Designing a nanobody against an Mth938-like domain protein

The starting design is a 115-residue nanobody that sets all three CDR loops against an Mth938-like domain-containing protein from Hyphomicrobiales. Structures and outcomes here come from prediction rather than measurement.

Target sequence: MLRPGDLTRLGDRAPIASYGGGGFRIGQTRHDGSILILAGGVYAWPSPDIETGCAAIIERIRAREPADFFLLGTGATQIFPTAAVREAFELAGLGIEPMATSSACRTYNILLAEQRHFAAGLIAI

Starting nanobody, numbered sequentially rather than by an antibody scheme: QVQLVESGGALVQPGGSLRLSCAASGFTFRPIRMRWYRQAPGKEREWVAGMYFITGDTSYEDSVKGRFTISRDDARNTVYLQMNSLKPEDTAVYYCNVRDSGDYWGQGTQVTVSS

Co-folded model of the target and the binder:
């Protein structure tokens, strides 16, 4: 079970330059695998399953990496989280916005440029 | 201050059409997503349709696919719900919802489908 302090930090928040091949290029650096992008930076997301991971993610955001909403890139296609996940985010006062990872990357770059306060979870494709 | 105002609700006969509007104002940033919900008497509020503003992607609840179409007018910050082939089970109060840094709702507009 991951605790909020157990995330492996990969680097600073920066625009996503490219995605694919099972990873993301963020700024100048390639990261293999799925990622969480929180207020404190970019972190590895080794078990990228929002259904089992939502409580830990919510706790991390609320405890020390505040955000107004969570952008979820669900892989090749948009996958809506279950009602239980949506309710957990709602009770925490935290919006969740699911979309295909390609759409999430474009959305992330625009939100970053607007200096919005958000977190993201991006499942690699 | 953020405001959402729905309009266009009416009494229509089965098979008829209506277009609902949701006008948005007071946002600092454009919303990420605008959604339509509906609530029939004695039932829980249910999601109907949604649109992501950055990508233009739309999605629909199964029972309305092919009958309802969400669209927008960016110049007026307005989202529309075109409802065709209306059925009595579409009778409800329709709400627009924006989730962004907070959760914002309009006051709703009544749609009644009855002969």
């Amino acid at each position: 079970m991951l605790r909020p302090g157990d995330l492996t930090r990969l680097g600073d928040r920066a625009p996503i330059a490219s995605y694919g091949g099972g990873g993301f290029r963020i700024g100048q650096t390639r990261h293999d695998g799925s990622i969480l992008i929180l207020a404190g930076g970019v972190y590895a997301w080794p078990s990228p399953d929002i259904e089992t991971g939502c409580a830990a993610i919510i706790e991390r955001i609320r405890a020390r990496e505040p955000a107004d909403f969570f952008l979820l890139g669900t892989g090749a296609t948009q996958i809506f989280p279950t009602a239980a996940v949506r309710e957990a985010f709602e009770l925490a006062g935290l919006g969740i916005e699911p979309m295909a990872t390609s759409s999430a990357c474009r959305t992330y770059n625009i939100l970053l440029a607007e200096q919005r306060h958000f977190a993201a979870g991006l499942i690699a494709i | 201050q953020v405001q959402l105002v729905e309009s266009g609700g009416a009494l229509v006969q089965p098979g008829g059409s209506l277009r609902l509007s949701c006008a948005a104002s007071g946002f600092t940033f454009r919303p990420i997503r605008m959604r339509w919900y509906r609530q029939a008497p004695g039932k829980e509020r249910e999601w109907v349709a949604g649109m992501y503003f950055i990508t233009g992607d739309t999605s629909y609840e199964d029972s309305v696919k092919g009958r309802f179409t969400i669209s927008r007018d960016d110049a007026r910050n307005t989202v529309y719900l075109q409802m065709n082939s209306l059925k009595p089970e579409d009778t409800a109060v329709y709400y627009c919802n924006v989730r962004d840094s907070g959760d914002y709702w309009g006051q709703g507009t009544q749609v009644t489908v009855s002969s």

In CDR1, Phe29 and Ile32 lie against a target patch formed by Phe69, Leu111, Glu114 and Arg116. In CDR2, Tyr52 meets the target strand from Glu97 to Met99, and Ile54 rests on a helix. In CDR3, Arg99 and Asp100 form salt bridges with target Glu90 and Arg116. Each design changes the nanobody and is compared with the parent sequence, the best up to that point.

The first design combines Arg30 to Trp with Arg99 to Tyr. Arg30 only grazes the target, while Arg99 pairs with Glu90 and lies against Gly95. Modelled in complex, the variant is seemingly no different as a binder and is not kept. Trp30 remains peripheral. Tyr99 packs on target Phe69 and Gly95 and hydrogen-bonds to the backbone of Asp68 and Gly95, perhaps offsetting the lost salt bridge.

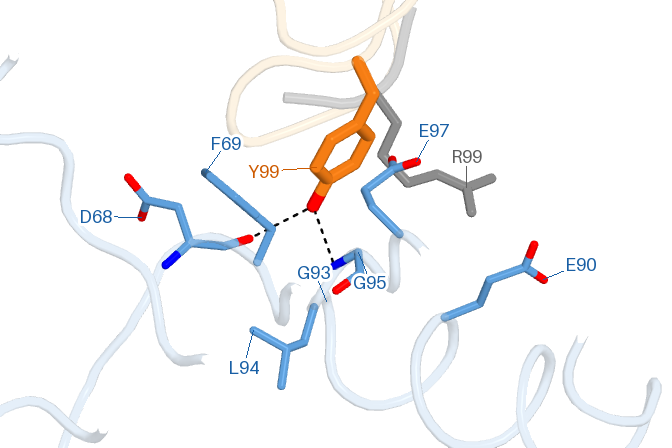
Arg99 to Tyr near target Asp68, Phe69, Glu90 and Gly95, with the old side chain gray, the new one orange and target residues blue. In every panel, a dashed line is a polar contact in that particular model; the text follows the consensus of the predictions, so the two can differ.

Thr55 to His alters a CDR2 residue that brushes Ser103, Arg106 and Thr107 on the target helix. Relative to the parent sequence, it is predicted to weaken the association and is dropped. The model finds no reliable placement for it, possibly because the ring is too bulky here.

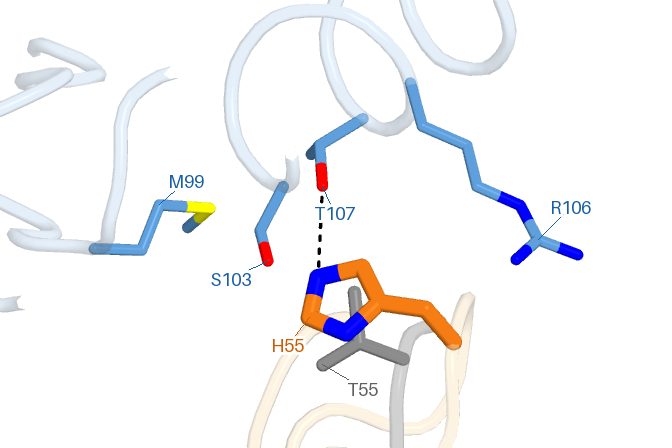
Thr55 to His beside target Ser103, Arg106 and Thr107.

The next design pairs Arg30 to Ser with Ile32 to Leu, where the isoleucine contacts target Phe69, Leu111 and Arg116. Bearing both substitutions, the nanobody is expected to bind with about the same strength, and the parent stays. Ser30 hardly reaches the target. Leu32 touches Phe69 and Glu97, and being the same size as isoleucine may let it fill a similar space.

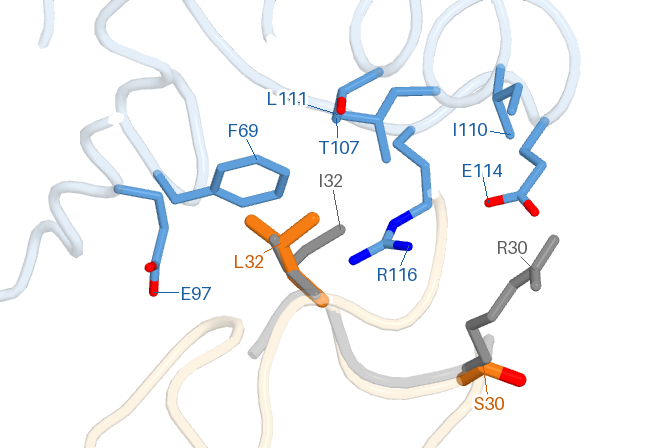
Ile32 to Leu and Arg30 to Ser near target Phe69, Leu111, Glu114 and Arg116.

Thr55 to Ala shortens the side chain that skims the target helix. It is predicted to leave the nanobody much better able to bind, and becomes the parent sequence. Ala55 packs on target Ser103, Tyr52 gains contact with Pro98, and nanobody Arg99 switches its salt bridge from Glu90 to Glu97. A small residue probably lets the loop settle closer, with effects across the interface.

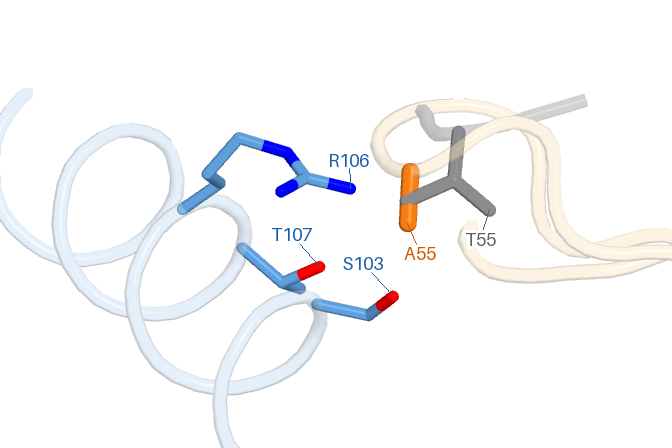
Thr55 to Ala beside target Ser103, Arg106 and Thr107.

Ile32 to Val takes one carbon from a residue now touching target Phe69 and Glu97. With this substitution, the target is expected to find the nanobody a far looser partner, so it is discarded. Val32 reaches only Phe69, and nanobody Arg99 returns from Glu97 to Glu90. Valine may be too short to support the parent's arrangement.

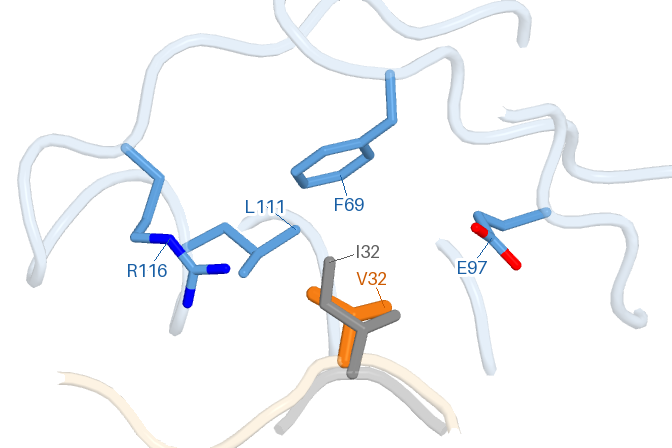
Ile32 to Val near target Phe69, Glu97, Leu111 and Arg116.

Phe29 to Asn comes together with Tyr52 to Met. Phe29 lies on target Glu114 and Arg116, while Tyr52 covers Glu97 to Met99 and hydrogen-bonds to Glu97 and the Pro98 backbone. The modelled variant is seemingly a much weaker binder and is not kept. Its position on the target is uncertain. Losing the tyrosine's ring and hydroxyl is a plausible cause, but the two substitutions cannot be separated.

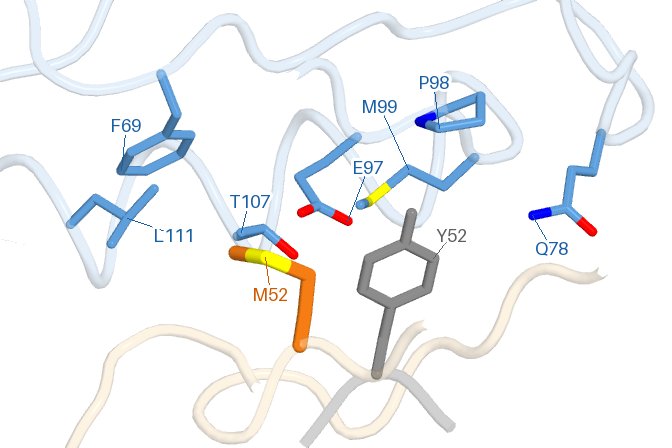
Tyr52 to Met near target Glu97, Pro98 and Met99.

Another design joins Phe29 to Val, at the contact with target Glu114 and Arg116, with Asp103 to Ser, at a CDR3 position lacking any steady partner. Together they are predicted to strengthen the association greatly, and both enter the parent sequence. Val29 touches only Arg116, and Ser103 of the nanobody stays clear of the target. Nanobody Arg99 and Ser101 gain packing on Glu97 and Asp68, while Asp100 loses its salt bridge. Reduced bulk or reduced negative charge near an acidic surface could be responsible.

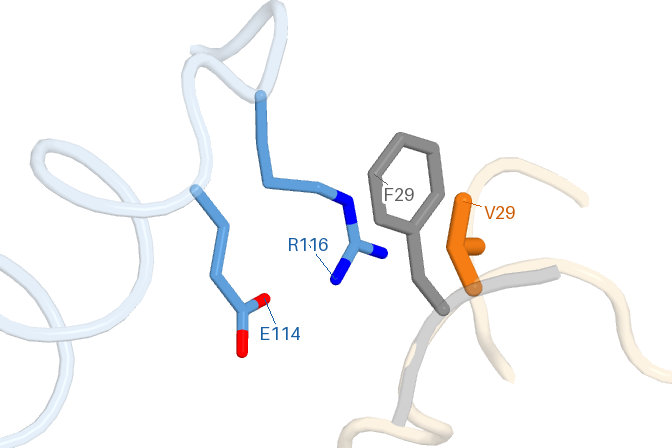
Phe29 to Val beside target Glu114 and Arg116.

Ile54 to Ala trims a side chain resting on target Thr107 and Ile110. Bearing it, the nanobody is expected to bind far less strongly, and isoleucine is retained. Ala54 touches only Thr107, which suggests that hydrophobic reach to Ile110 matters.

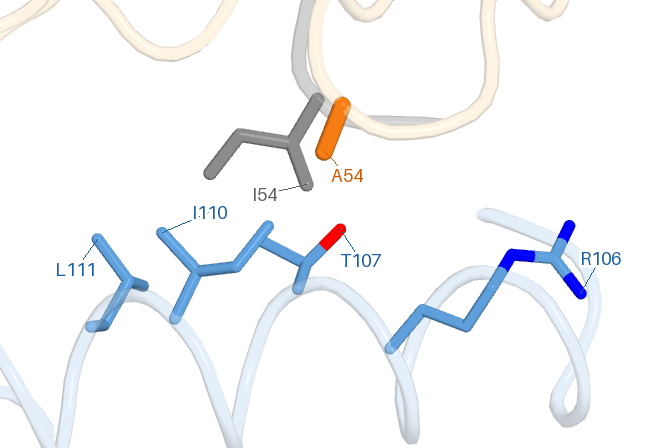
Ile54 to Ala beside target Thr107, Ile110 and Leu111.

Ile32 to Tyr puts an aromatic ring where isoleucine meets target Phe69. The substitution is predicted to leave the nanobody much less able to bind and is dropped. No dependable pose emerges. Taken with the valine and leucine designs, this suggests a space suited to a medium-sized aliphatic residue.

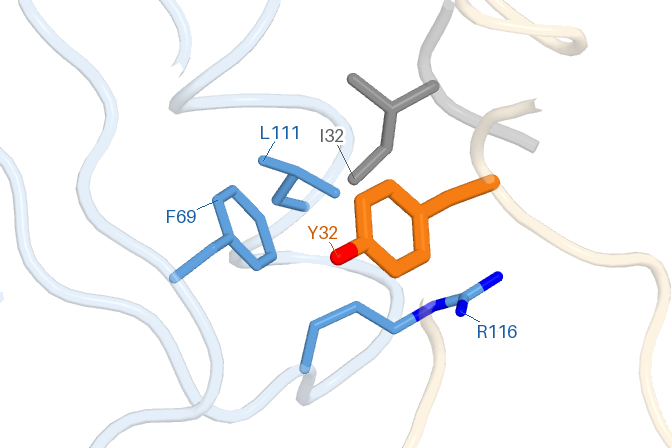
Ile32 to Tyr near target Phe69, Leu111 and Arg116.

Arg33 to Lys changes a CDR1 residue that packs on target Glu97 and forms a salt bridge with it. The target is expected to find this variant a far looser partner, so arginine stays. Lys33 only grazes Phe80 and Glu97, and nanobody Arg99 leaves Phe69 and Glu97 for Glu90. Charge alone seems insufficient, perhaps because lysine lacks arginine's reach and broad hydrogen-bonding tip.

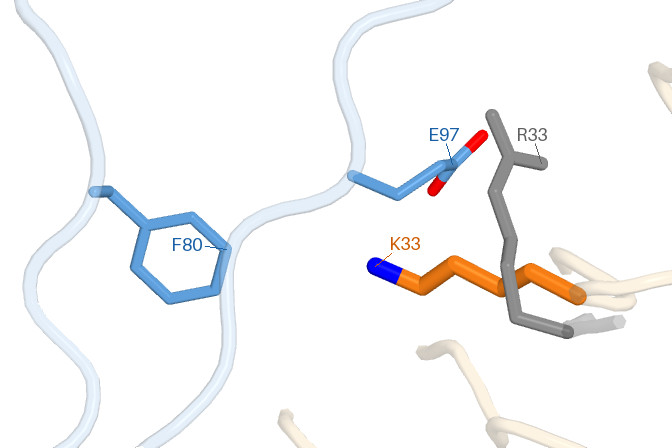
Arg33 to Lys near target Phe80 and Glu97.

Tyr52 to Arg replaces the ring lying along target Glu97, Pro98 and Met99. Modelled in complex, the variant is seemingly a much weaker binder and is set aside. Arg52 pairs with Glu97 and hydrogen-bonds to Gln78 and the Pro98 backbone, but the nanobody shifts. Its Arg35 loses Glu97, and its Ala55 and Asp57 lose target Ser103. The new polar bonds apparently cannot replace the ring's packing.

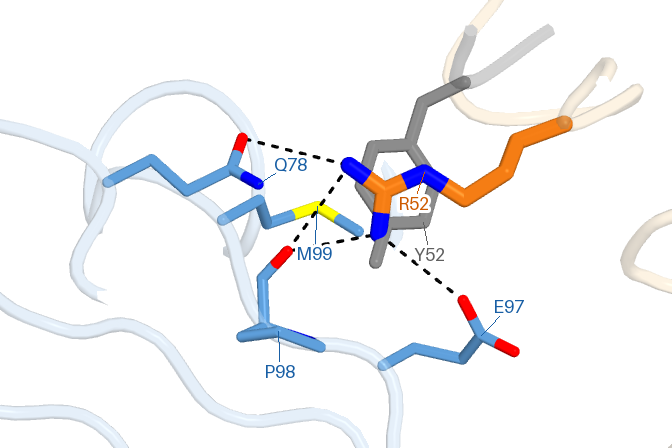
Tyr52 to Arg near target Gln78, Glu97, Pro98 and Met99.

Ser101 to Tyr enlarges a CDR3 residue that touches and hydrogen-bonds to target Asp68. Relative to the parent sequence, it is computed to weaken the association greatly and is not adopted. Tyr101 still contacts Asp68 but loses the hydrogen bond, probably because its hydroxyl sits too far out.

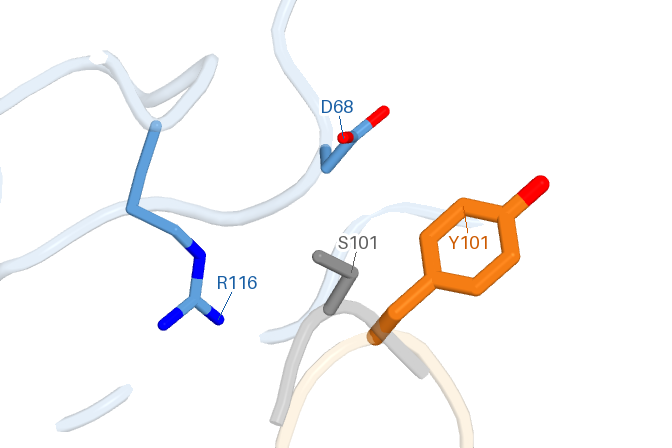
Ser101 to Tyr near target Asp68 and Arg116.

Val29 to Leu and Ala55 to Thr enlarge the residues touching target Arg116 and Ser103, respectively. Bearing both, the nanobody is predicted to bind much less strongly, and neither is kept. Leu29 still meets Arg116, while Thr55 touches Arg106 as well as Ser103. The earlier single substitutions at position 55 make threonine the likely culprit, though leucine may contribute.

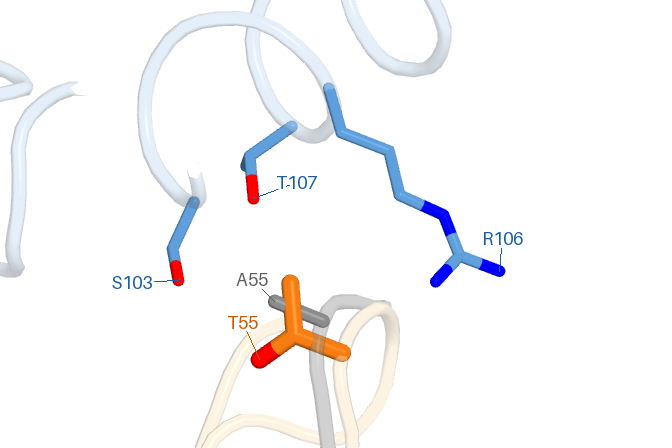
Ala55 to Thr beside target Ser103, Arg106 and Thr107.

Asp100 to Ser removes a charge from a residue that now holds target Arg116 only through a backbone hydrogen bond. It is predicted to leave the nanobody better able to bind and joins the parent sequence. Ser100 keeps the same bond, so the contacts do not explain the gain. Shedding an unpaired negative charge may help.

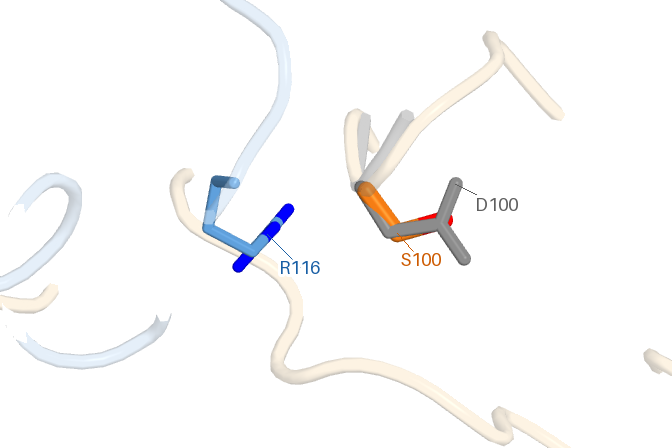
Asp100 to Ser beside target Arg116.

Arg99 to Trp replaces a side chain that packs on target Phe69 and Glu97 and forms a salt bridge with the latter. The target is expected to find this a far looser partner, and the parent stands. Trp99 packs on Phe69, Gly95 and Glu97 but cannot pair charges. Tyrosine was tolerated here alongside Trp30 when arginine paired with Glu90, so the Glu97 bridge may be what makes arginine valuable.

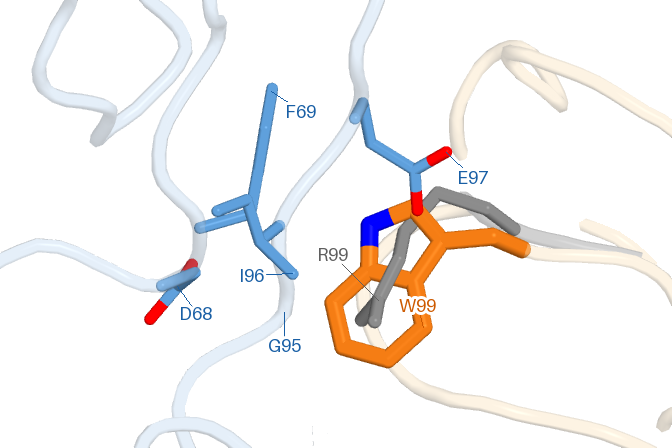
Arg99 to Trp near target Phe69, Gly95 and Glu97.

Arg99 to Thr puts a short polar residue at the same contact with target Phe69 and Glu97. The modelled variant is seemingly a much weaker binder and is dropped. Thr99 scarcely reaches Glu97. Nanobody Ile32 gains contact with Glu97 and Leu111, apparently too little to replace the arginine's packing and charge.

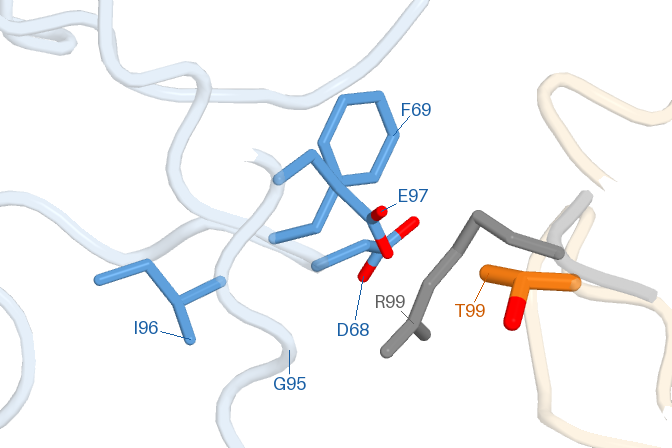
Arg99 to Thr near target Phe69, Gly95 and Glu97.

Arg99 to Ile offers a branched hydrophobic side chain to the same two target residues. Relative to the parent sequence, it is predicted to weaken the association greatly and is not kept. Ile99 only brushes Glu97, again suggesting a need for length and positive charge.

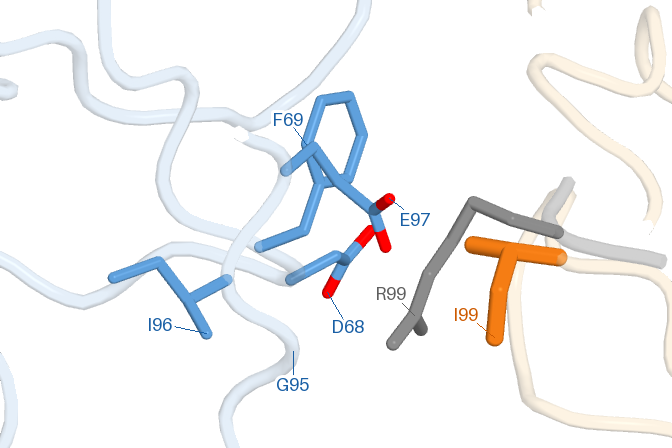
Arg99 to Ile near target Phe69, Gly95 and Glu97.

The best design carries Phe29 to Val, Thr55 to Ala, Asp100 to Ser and Asp103 to Ser. Its interface is modelled with confidence, and it is predicted to bind far better than the starting nanobody.

Final sequence: QVQLVESGGALVQPGGSLRLSCAASGFTVRPIRMRWYRQAPGKEREWVAGMYFIAGDTSYEDSVKGRFTISRDDARNTVYLQMNSLKPEDTAVYYCNVRSSGSYWGQGTQVTVSS

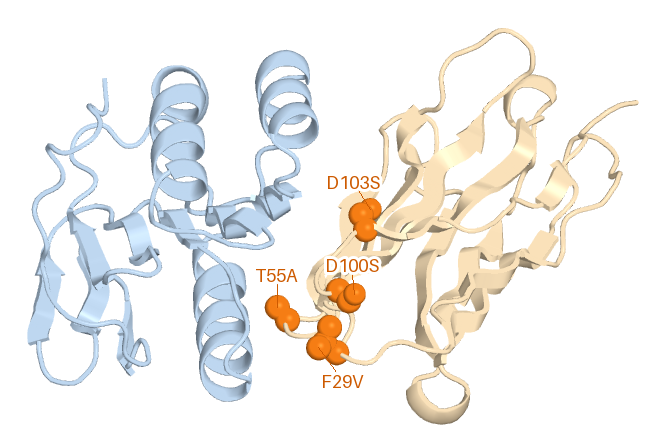
The whole final complex, with the target pale blue, the nanobody pale orange and side chains that differ from the start as orange spheres.

The predictions favor an interface centered on target Glu97, which forms salt bridges with nanobody Arg33, Arg35 and Arg99 and a hydrogen bond with Tyr52. They favor keeping arginine at 33 and 99 and the tyrosine ring at 52, although Arg35 is untested. Around this center, they favor a medium aliphatic residue at 32 against target Phe69, isoleucine at 54 against Thr107 and Ile110, alanine at 55 against Ser103, and serine at 101 to bond with Asp68. Serine is preferred to aspartate at 100, where the backbone makes the contact. Val29 and Ser103 of the nanobody are supported only as a pair.

The changes to avoid, by these predictions, are added bulk at 55 or 101, a shorter side chain at 32 or 54, tyrosine at 32, and anything that disturbs the arginines around target Glu97.